Mutational analysis of a minibinder against a BlaI/MecI/CopY family regulator

The target was a bacterial BlaI/MecI/CopY family transcriptional regulator.

Target sequence: MKKLSEREEEIMSVLWNHDGPLFIREIIDRLVKEGEPRPNFSTIATFVRGLESKGWLAHEYIGNCNRYYPIRELADYQSQSLKSLVNRFFGGSFLNLVSTLVGNEKISKDEMNKLFDEIERQRKENES

Starting binder sequence: PSAFLRLLVEISLTLLSYYKKYIDNDGDGGGDDAAAERAQAEEAFMAAMVLARYLRRNLPPEDAAEHERQMRRILLP

Backbone model:
Amino acid sequence: MKKLSEREEEIMSVLWNHDGPLFIREIIDRLVKEGEPRPNFSTIATFVRGLESKGWLAHEYIGNCNRYYPIRELADYQSQSLKSLVNRFFGGSFLNLVSTLVGNEKISKDEMNKLFDEIERQRKENES
Amino acid sequence: PSAFLRLLVEISLTLLSYYKKYIDNDGDGGGDDAAAERAQAEEAFMAAMVLARYLRRNLPPEDAAEHERQMRRILLP
Repeated sequence: MKKLSEREEEIMSVLWNHDGPLFIREIIDRLVKEGEPRPNFSTIATFVRGLESKGWLAHEYIGNCNRYYPIRELADYQSQSLKSLVNRFFGGSFLNLVSTLVGNEKISKDEMNKLFDEIERQRKENES
Repeated sequence: PSAFLRLLVEISLTLLSYYKKYIDNDGDGGGDDAAAERAQAEEAFMAAMVLARYLRRNLPPEDAAEHERQMRRILLP
């Protein structure tokens, strides 16, 4: 999975946090931080077109202007980024990642079975 | 809660979301990849549970309760 640049992530965050498509000027409005200069339109437009070519955004054409919306979900990006990190630096093991972060915390077989049983029970209740 | 504990909360929720996506997609990978995908998804769930236990012991009670509500929200439709 290709990693997004910091500016690309900021643009995607604006779109993931908004309900509905946005014009580039509306994306810029939401990127502007207090006390900082407004980003150049053509610069942001270049990032937006790049994100579209990478399959992160699509557009619709309204009033002689394009409006942009995300076509990949935030949750998918987060999950794939975590999977990539684990595969590159932890041998594909989420448990190695967690051991590194919190030490050799162990869960007993009984505790694990209890959690699996609870999740399965909740799934069956939801299907009924 | 500390910045580290907040990071652990986010990691735990991301791991559960990864597991949930596998469950919702029926885990149909076809052929040899299906077993590997299931094993990785189950490992993500186990890793999330290790973090959840650690967080229950290290977060203030109100924050631990909120974290548990967030986990249930991901796992239940």

All structures and binding outcomes described here were predicted by computation, and none was measured in an assay.

The starting binder served as the parent for p.Ile11Phe + p.Gln40Leu + p.Glu43Leu. Binder Ile11 had grazed target Leu97 and Leu101, and binder Gln40 had rested on target Phe94. Binder Glu43 had touched target Leu95 and hydrogen-bonded to Ser93 and the Phe94 backbone. After these mutations, the binder was predicted to bind far more loosely. No reliable pose emerged, and the parent was kept. Leucine could not replace the glutamate's hydrogen bonds, a plausible cost, although no mutation was isolated.

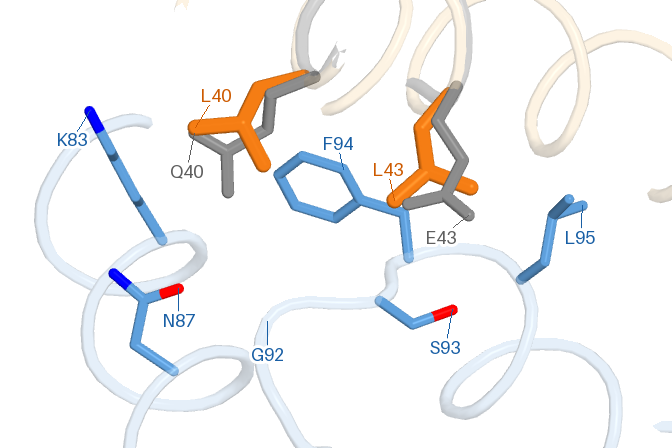
The p.Gln40Leu + p.Glu43Leu mutations are laid onto the parent's pose near target Ser93, Phe94 and Leu95, with old side chains gray, new ones orange and target residues blue. Dashes in these pictures mark polar contacts in a single prediction; a bond that most other predictions lack is treated as absent in the text.

The mutation p.Arg53Phe replaced a helix 2 arginine that had formed salt bridges with target Glu105 and Glu111 and a hydrogen bond to the Lys106 backbone. Predicted affinity was diminished versus the parent, which was retained. The mutant could not be placed with confidence, but a phenyl ring presumably offered little to this acidic patch.

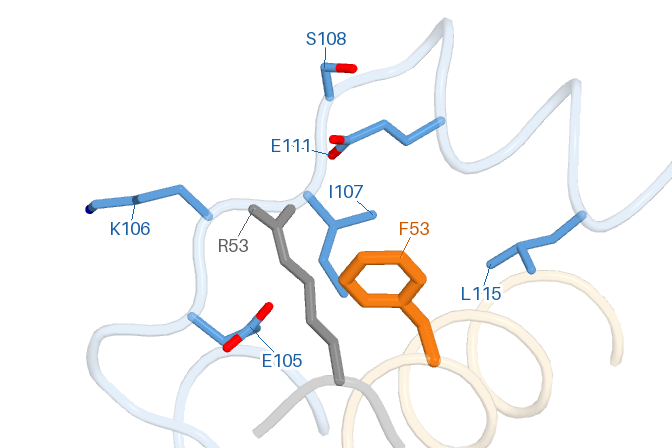
The p.Arg53Phe site is shown with target Glu105, Lys106 and Glu111.

In p.Leu15Trp + p.Leu76Tyr, the helix 1 leucine had contacted target Leu82 and Phe94, and the leucine in the C-terminal loop had touched target Gln122. The pair made predicted binding much weaker and was discarded. No dependable structure was obtained, so crowding by the large tryptophan remained a conjecture.

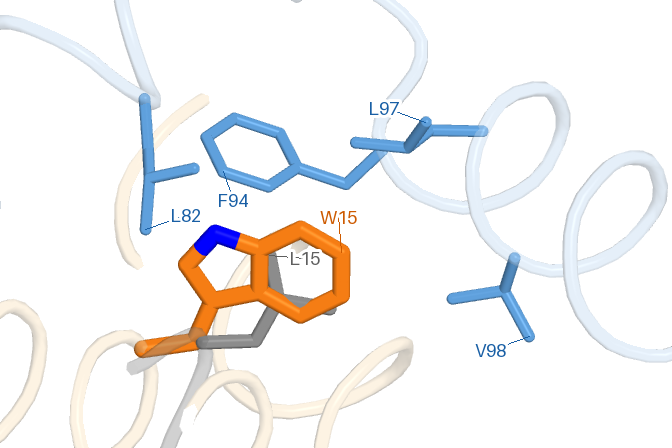
The p.Leu15Trp site is shown among target Leu82, Phe94, Leu97 and Val98.

The mutant p.Leu76Tyr + p.Pro77Tyr altered the binder's tail, where the leucine had met target Gln122 and the proline had brushed target Asn126. Relative to the parent, computed affinity was neither raised nor lowered appreciably, and the parent stood. Binder Tyr76 touched target Ile119 and Gln122 and bonded through its backbone to Asn126, against which binder Tyr77 lay. Loss of the hydrogen bond from binder Tyr18 to target Lys83 may have offset these gains. Tolerance of Tyr76 here pointed to Trp15 as the likelier liability in the preceding mutant.

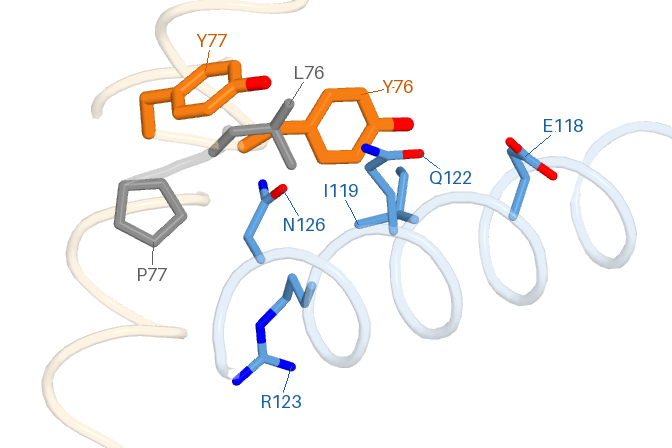
The p.Leu76Tyr + p.Pro77Tyr mutations appear beside target Ile119, Gln122 and Asn126.

The mutation p.Tyr18Ile removed a helix 1 tyrosine that had lain against target Lys83 and Phe94 and hydrogen-bonded to the lysine. Under this mutation, the interface was predicted to become stronger, and the mutant became the parent. The isoleucine kept both packing partners and added target Ser79. A compact hydrophobic fit was apparently worth more here than the hydrogen bond.

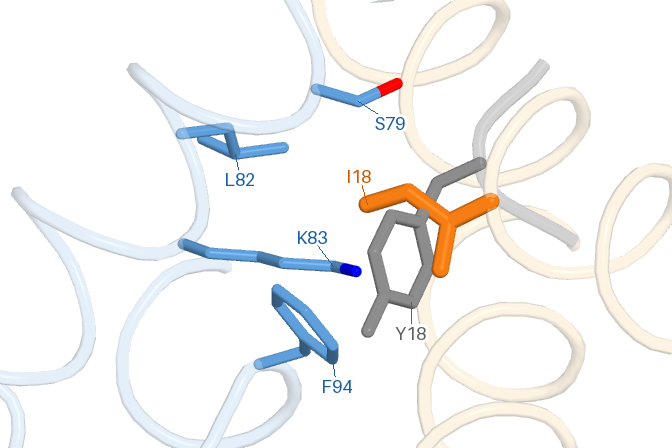
The p.Tyr18Ile mutation is shown with target Ser79, Lys83 and Phe94.

In p.Leu15Met + p.Ser17Arg, the leucine had sat against target Leu82 and Phe94, while the serine had scarcely reached target Ser79. After both mutations, the binder was expected to bind more tightly, and both were carried forward. Binder Met15 contacted target Phe94 and Val98, binder Arg17 reached target Ala75, and binder Gln40 gained hydrogen bonds to target Asn87 and the Gly92 backbone. The longer, flexible side chains may have let the helices settle better, although their contributions could not be separated.

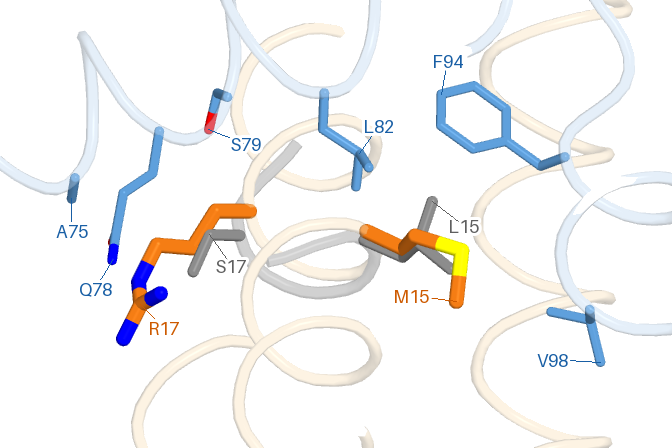
The p.Leu15Met + p.Ser17Arg mutations appear with target Ala75, Ser79, Phe94 and Val98.

The single mutation p.Leu76Phe replaced the tail leucine that had touched target Gln122. Predicted affinity stayed near that of the parent, and the mutation was not adopted. The ring kept that contact and added target Ile119, seemingly too little extra burial to matter.

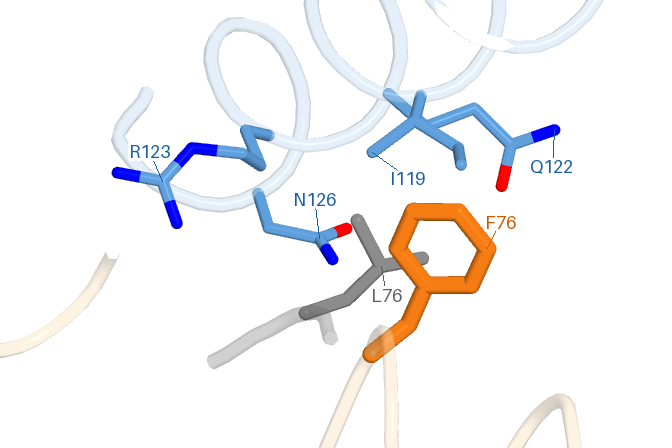
The p.Leu76Phe mutation is shown near target Ile119 and Gln122.

The mutant p.Leu8Trp + p.Thr14Ser + p.Ile18Asn changed helix 1. The leucine had contacted target Leu101 and Val102, the threonine target Gln78, Ser79 and Leu82, and the isoleucine target Ser79, Lys83 and Phe94. The combination made modelled binding weaker and was dropped. The tryptophan shifted to target Leu97 and Leu101, and the serine retained only Leu82. The asparagine bonded to the target Ser79 backbone but lost Lys83, and binder Leu51 lost target Val102. Poorer packing was a likely cause, though no single mutation could be blamed.

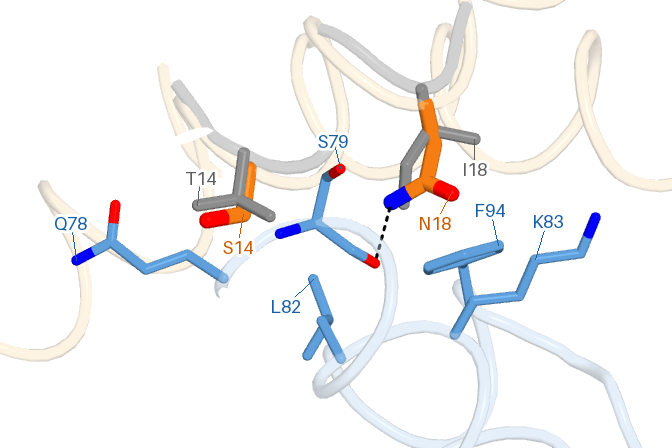
The p.Thr14Ser + p.Ile18Asn mutations appear with target Gln78, Ser79, Leu82 and Lys83.

In p.Arg17Ala + p.Leu51Phe, the arginine had touched target Ala75, and the helix 2 leucine had covered target Val98 and Val102. Relative to the parent, which was kept, predicted affinity was lowered. The alanine only skimmed target Ser79, while the phenylalanine added target Leu101. Binder Met15 lost target Val98 and binder Ala47 lost target Leu95, suggesting that the ring disturbed nearby packing, although removal of the arginine may also have counted.

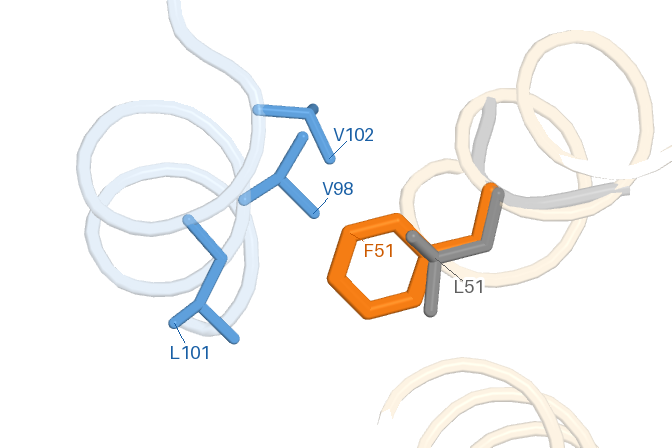
The p.Leu51Phe mutation is shown against target Val98, Leu101 and Val102.

The mutation p.Glu43Asp shortened an acidic side chain that had touched target Ser93 and Leu95 and hydrogen-bonded to Ser93 and the Phe94 backbone. Under it, the modelled interface became neither clearly stronger nor weaker, and the parent remained. The aspartate bonded to the backbones of target Phe94 and Leu95 but gave up the Ser93 bond, apparently an even exchange.

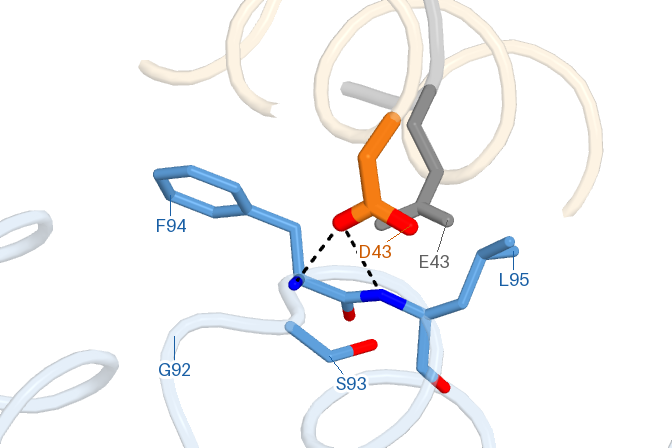
The p.Glu43Asp mutation appears beside target Ser93, Phe94 and Leu95.

In p.Tyr19Arg + p.Leu75Gly, the helix 1 tyrosine had rested on target Phe116 and the helix 3 leucine on target Ile119. After these mutations, the binder was predicted to bind far more loosely, and neither was kept. No trustworthy pose was found. Both mutations probably stripped nonpolar cover from this target helix, and glycine may also have destabilized the binder's own helix.

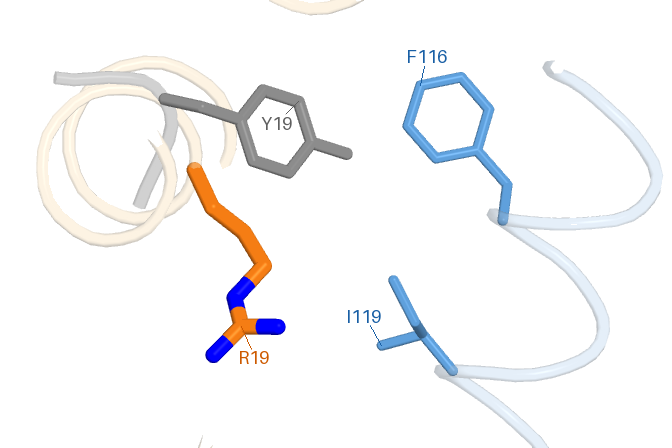
The p.Tyr19Arg mutation is laid onto the parent's pose near target Phe116 and Ile119.

The mutant p.Phe4Trp + p.Met15Val + p.Gln40Met followed. The phenylalanine had grazed target Leu101, and the methionine had contacted target Phe94 and Val98. The glutamine had touched target Phe94 and bonded to Asn87 and the Gly92 backbone. Computed affinity was diminished versus the parent, which stayed in place. Binder Trp4 settled on target Leu101, but binder Val15 and Met40 each retained only target Phe94. Shorter reach and lost hydrogen bonds plausibly outweighed the added packing.

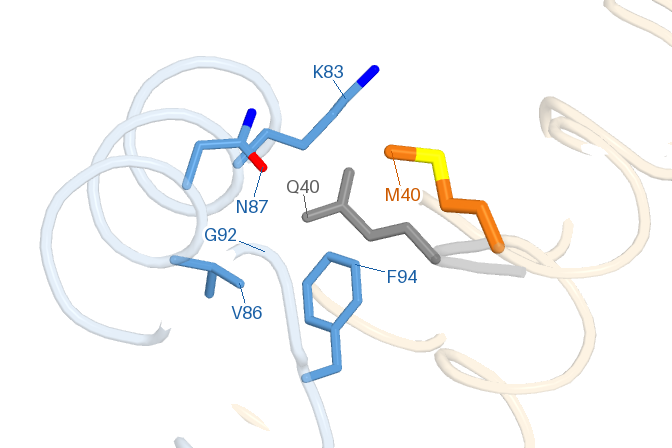
The p.Gln40Met mutation is shown with target Asn87, Gly92 and Phe94.

In p.Glu43Asp + p.Arg72Ala + p.Leu76Phe, the glutamate had engaged target Ser93, Phe94 and Leu95, the helix 3 arginine had lacked a stable target contact, and the leucine had touched target Gln122. Together the mutations made predicted binding stronger, and this mutant became the parent. Binder Asp43 again bonded to the target Phe94 and Leu95 backbones. Binder Ala72 met target Arg123, and binder Phe76 lay among target Phe116, Ile119, Glu120 and Arg123, bonding to the last through its own backbone. Binder Arg56 gained a salt bridge to target Glu118, and binder Met71 reached target Ile119. Because the other two mutations had each been neutral alone, the small alanine may have let helix 3 approach and seat the ring, but it was never tested separately.

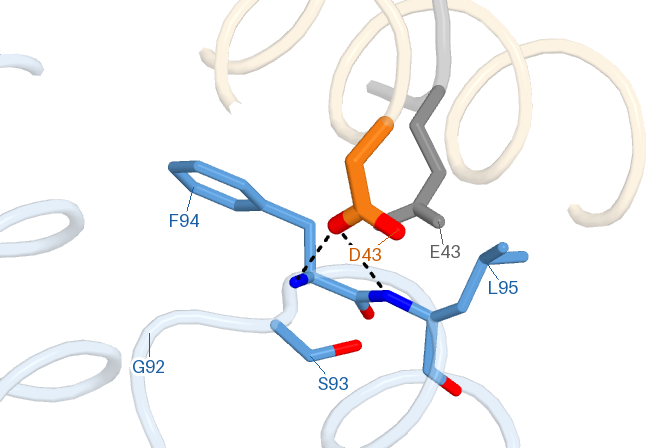
The p.Glu43Asp mutation of this triple mutant appears with target Gly92, Ser93, Phe94 and Leu95.

The mutant p.Glu10Asp + p.Ile11Leu altered marginal helix 1 contacts, the glutamate's with target Gln78 and the isoleucine's with target Leu82 and Leu101. Relative to the parent, expected affinity was essentially unchanged, and the pair was set aside. The aspartate made no lasting contact, while binder Leu11 and Met15 both met target Leu82 and binder Asp43 lost its packing against target Phe94. These small shifts may have cancelled out.

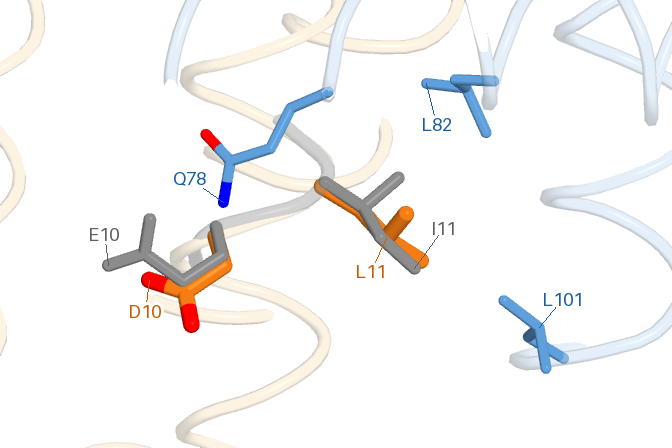
The p.Glu10Asp + p.Ile11Leu mutations are shown near target Gln78, Leu82 and Leu101.

The mutation p.Ile18Phe replaced an isoleucine that now touched target Ser79 and Phe94. Under it, the interface was predicted to become weaker, so the isoleucine stayed. The ring contacted target Lys83 and Phe94 but missed Ser79, as the original tyrosine had, suggesting that aromatic shapes fitted this site less well.

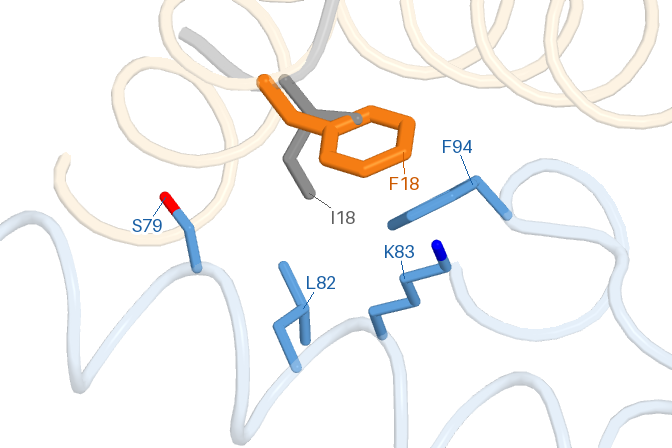
The p.Ile18Phe mutation appears with target Ser79, Lys83 and Phe94.

In p.Arg17Tyr + p.Phe76Tyr, the arginine had touched target Ala75, and the phenylalanine had engaged target Phe116, Ile119, Glu120 and Arg123. After these mutations, the binder was expected to bind more loosely, and the parent was retained. Binder Tyr17 touched target Ala75, Asp76 and Ser79 and hydrogen-bonded to the aspartate. Binder Tyr76, however, lost target Phe116 and Ile119 and the backbone bond to Arg123. Its hydroxyl may have resisted burial, although the mutations were not separated.

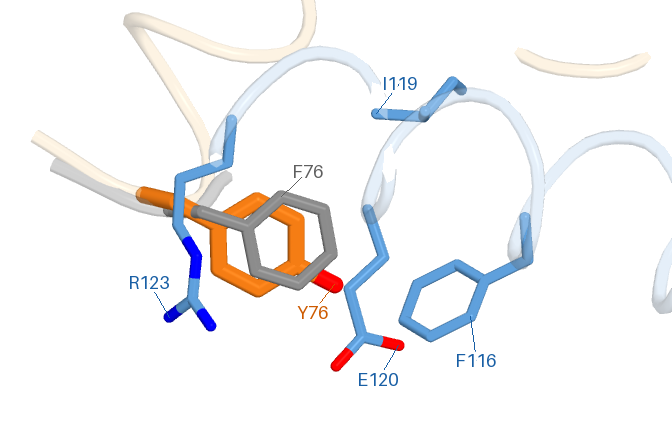
The p.Phe76Tyr mutation is shown with target Phe116, Ile119, Glu120 and Arg123.

The mutation p.Arg56Lys exchanged the helix 2 arginine that had paired with target Glu118. Predicted affinity was roughly retained, and the parent was not replaced. Lysine preserved the salt bridge, suggesting that either positive side chain sufficed. Elsewhere, binder Glu68 approached the like-charged target Glu118 and binder Phe76 lost its backbone bond to target Arg123, without evident net cost.

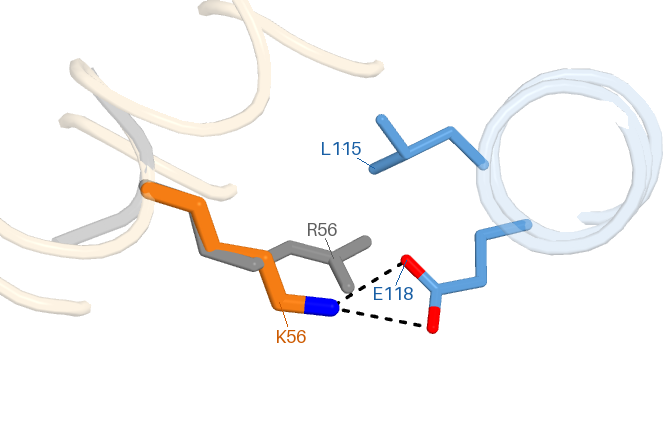
The p.Arg56Lys mutation appears beside target Leu115 and Glu118.

The best design overall carried p.Leu15Met + p.Ser17Arg + p.Tyr18Ile + p.Glu43Asp + p.Arg72Ala + p.Leu76Phe. It was predicted to bind far better than the starting binder, with a confidently modelled interface.

Final binder sequence: PSAFLRLLVEISLTMLRIYKKYIDNDGDGGGDDAAAERAQAEDAFMAAMVLARYLRRNLPPEDAAEHERQMARILFP

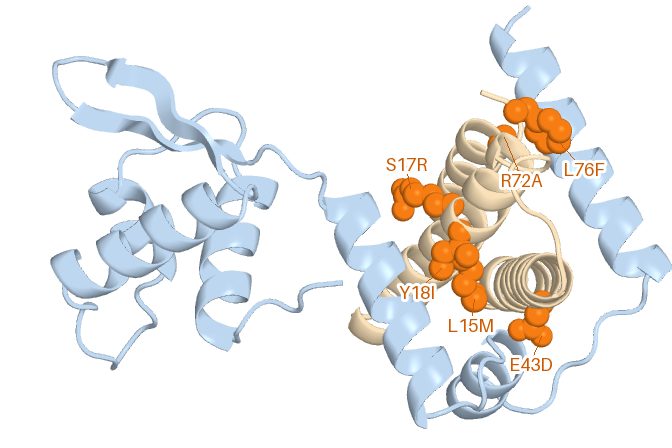
The whole final complex is shown with the target in pale blue, the binder in pale orange and the side chains that differ from the start as orange spheres.

The predictions favored a binder that covered two hydrophobic regions of the target with closely fitting side chains. Around target Phe94, Val98 and Val102, this meant a branched aliphatic residue at binder position 18, a flexible methionine at 15 and leucines at 8 and 51, with binder Thr14 and Arg17 lying along the neighboring target helix. Around target Phe116 and Ile119, it meant binder Leu75 and a nonpolar ring at 76, the ring being favored only in combination with Ala72 and Asp43.

The favored polar contacts were a glutamine at binder position 40 for target Asn87 and Gly92, an acid at 43 for the target Phe94 backbone, an arginine at 53 for target Glu105 and Glu111, and either arginine or lysine at 56 for target Glu118. The predictions argued most directly against aromatic residues at binder positions 18 and 53. Mutants with several changes further cautioned against tryptophan or valine at 15, extra bulk at 51, nonpolar replacements at 40 and 43, a hydroxyl on the seated ring at 76, and loss of the hydrophobic side chains at 19 and 75.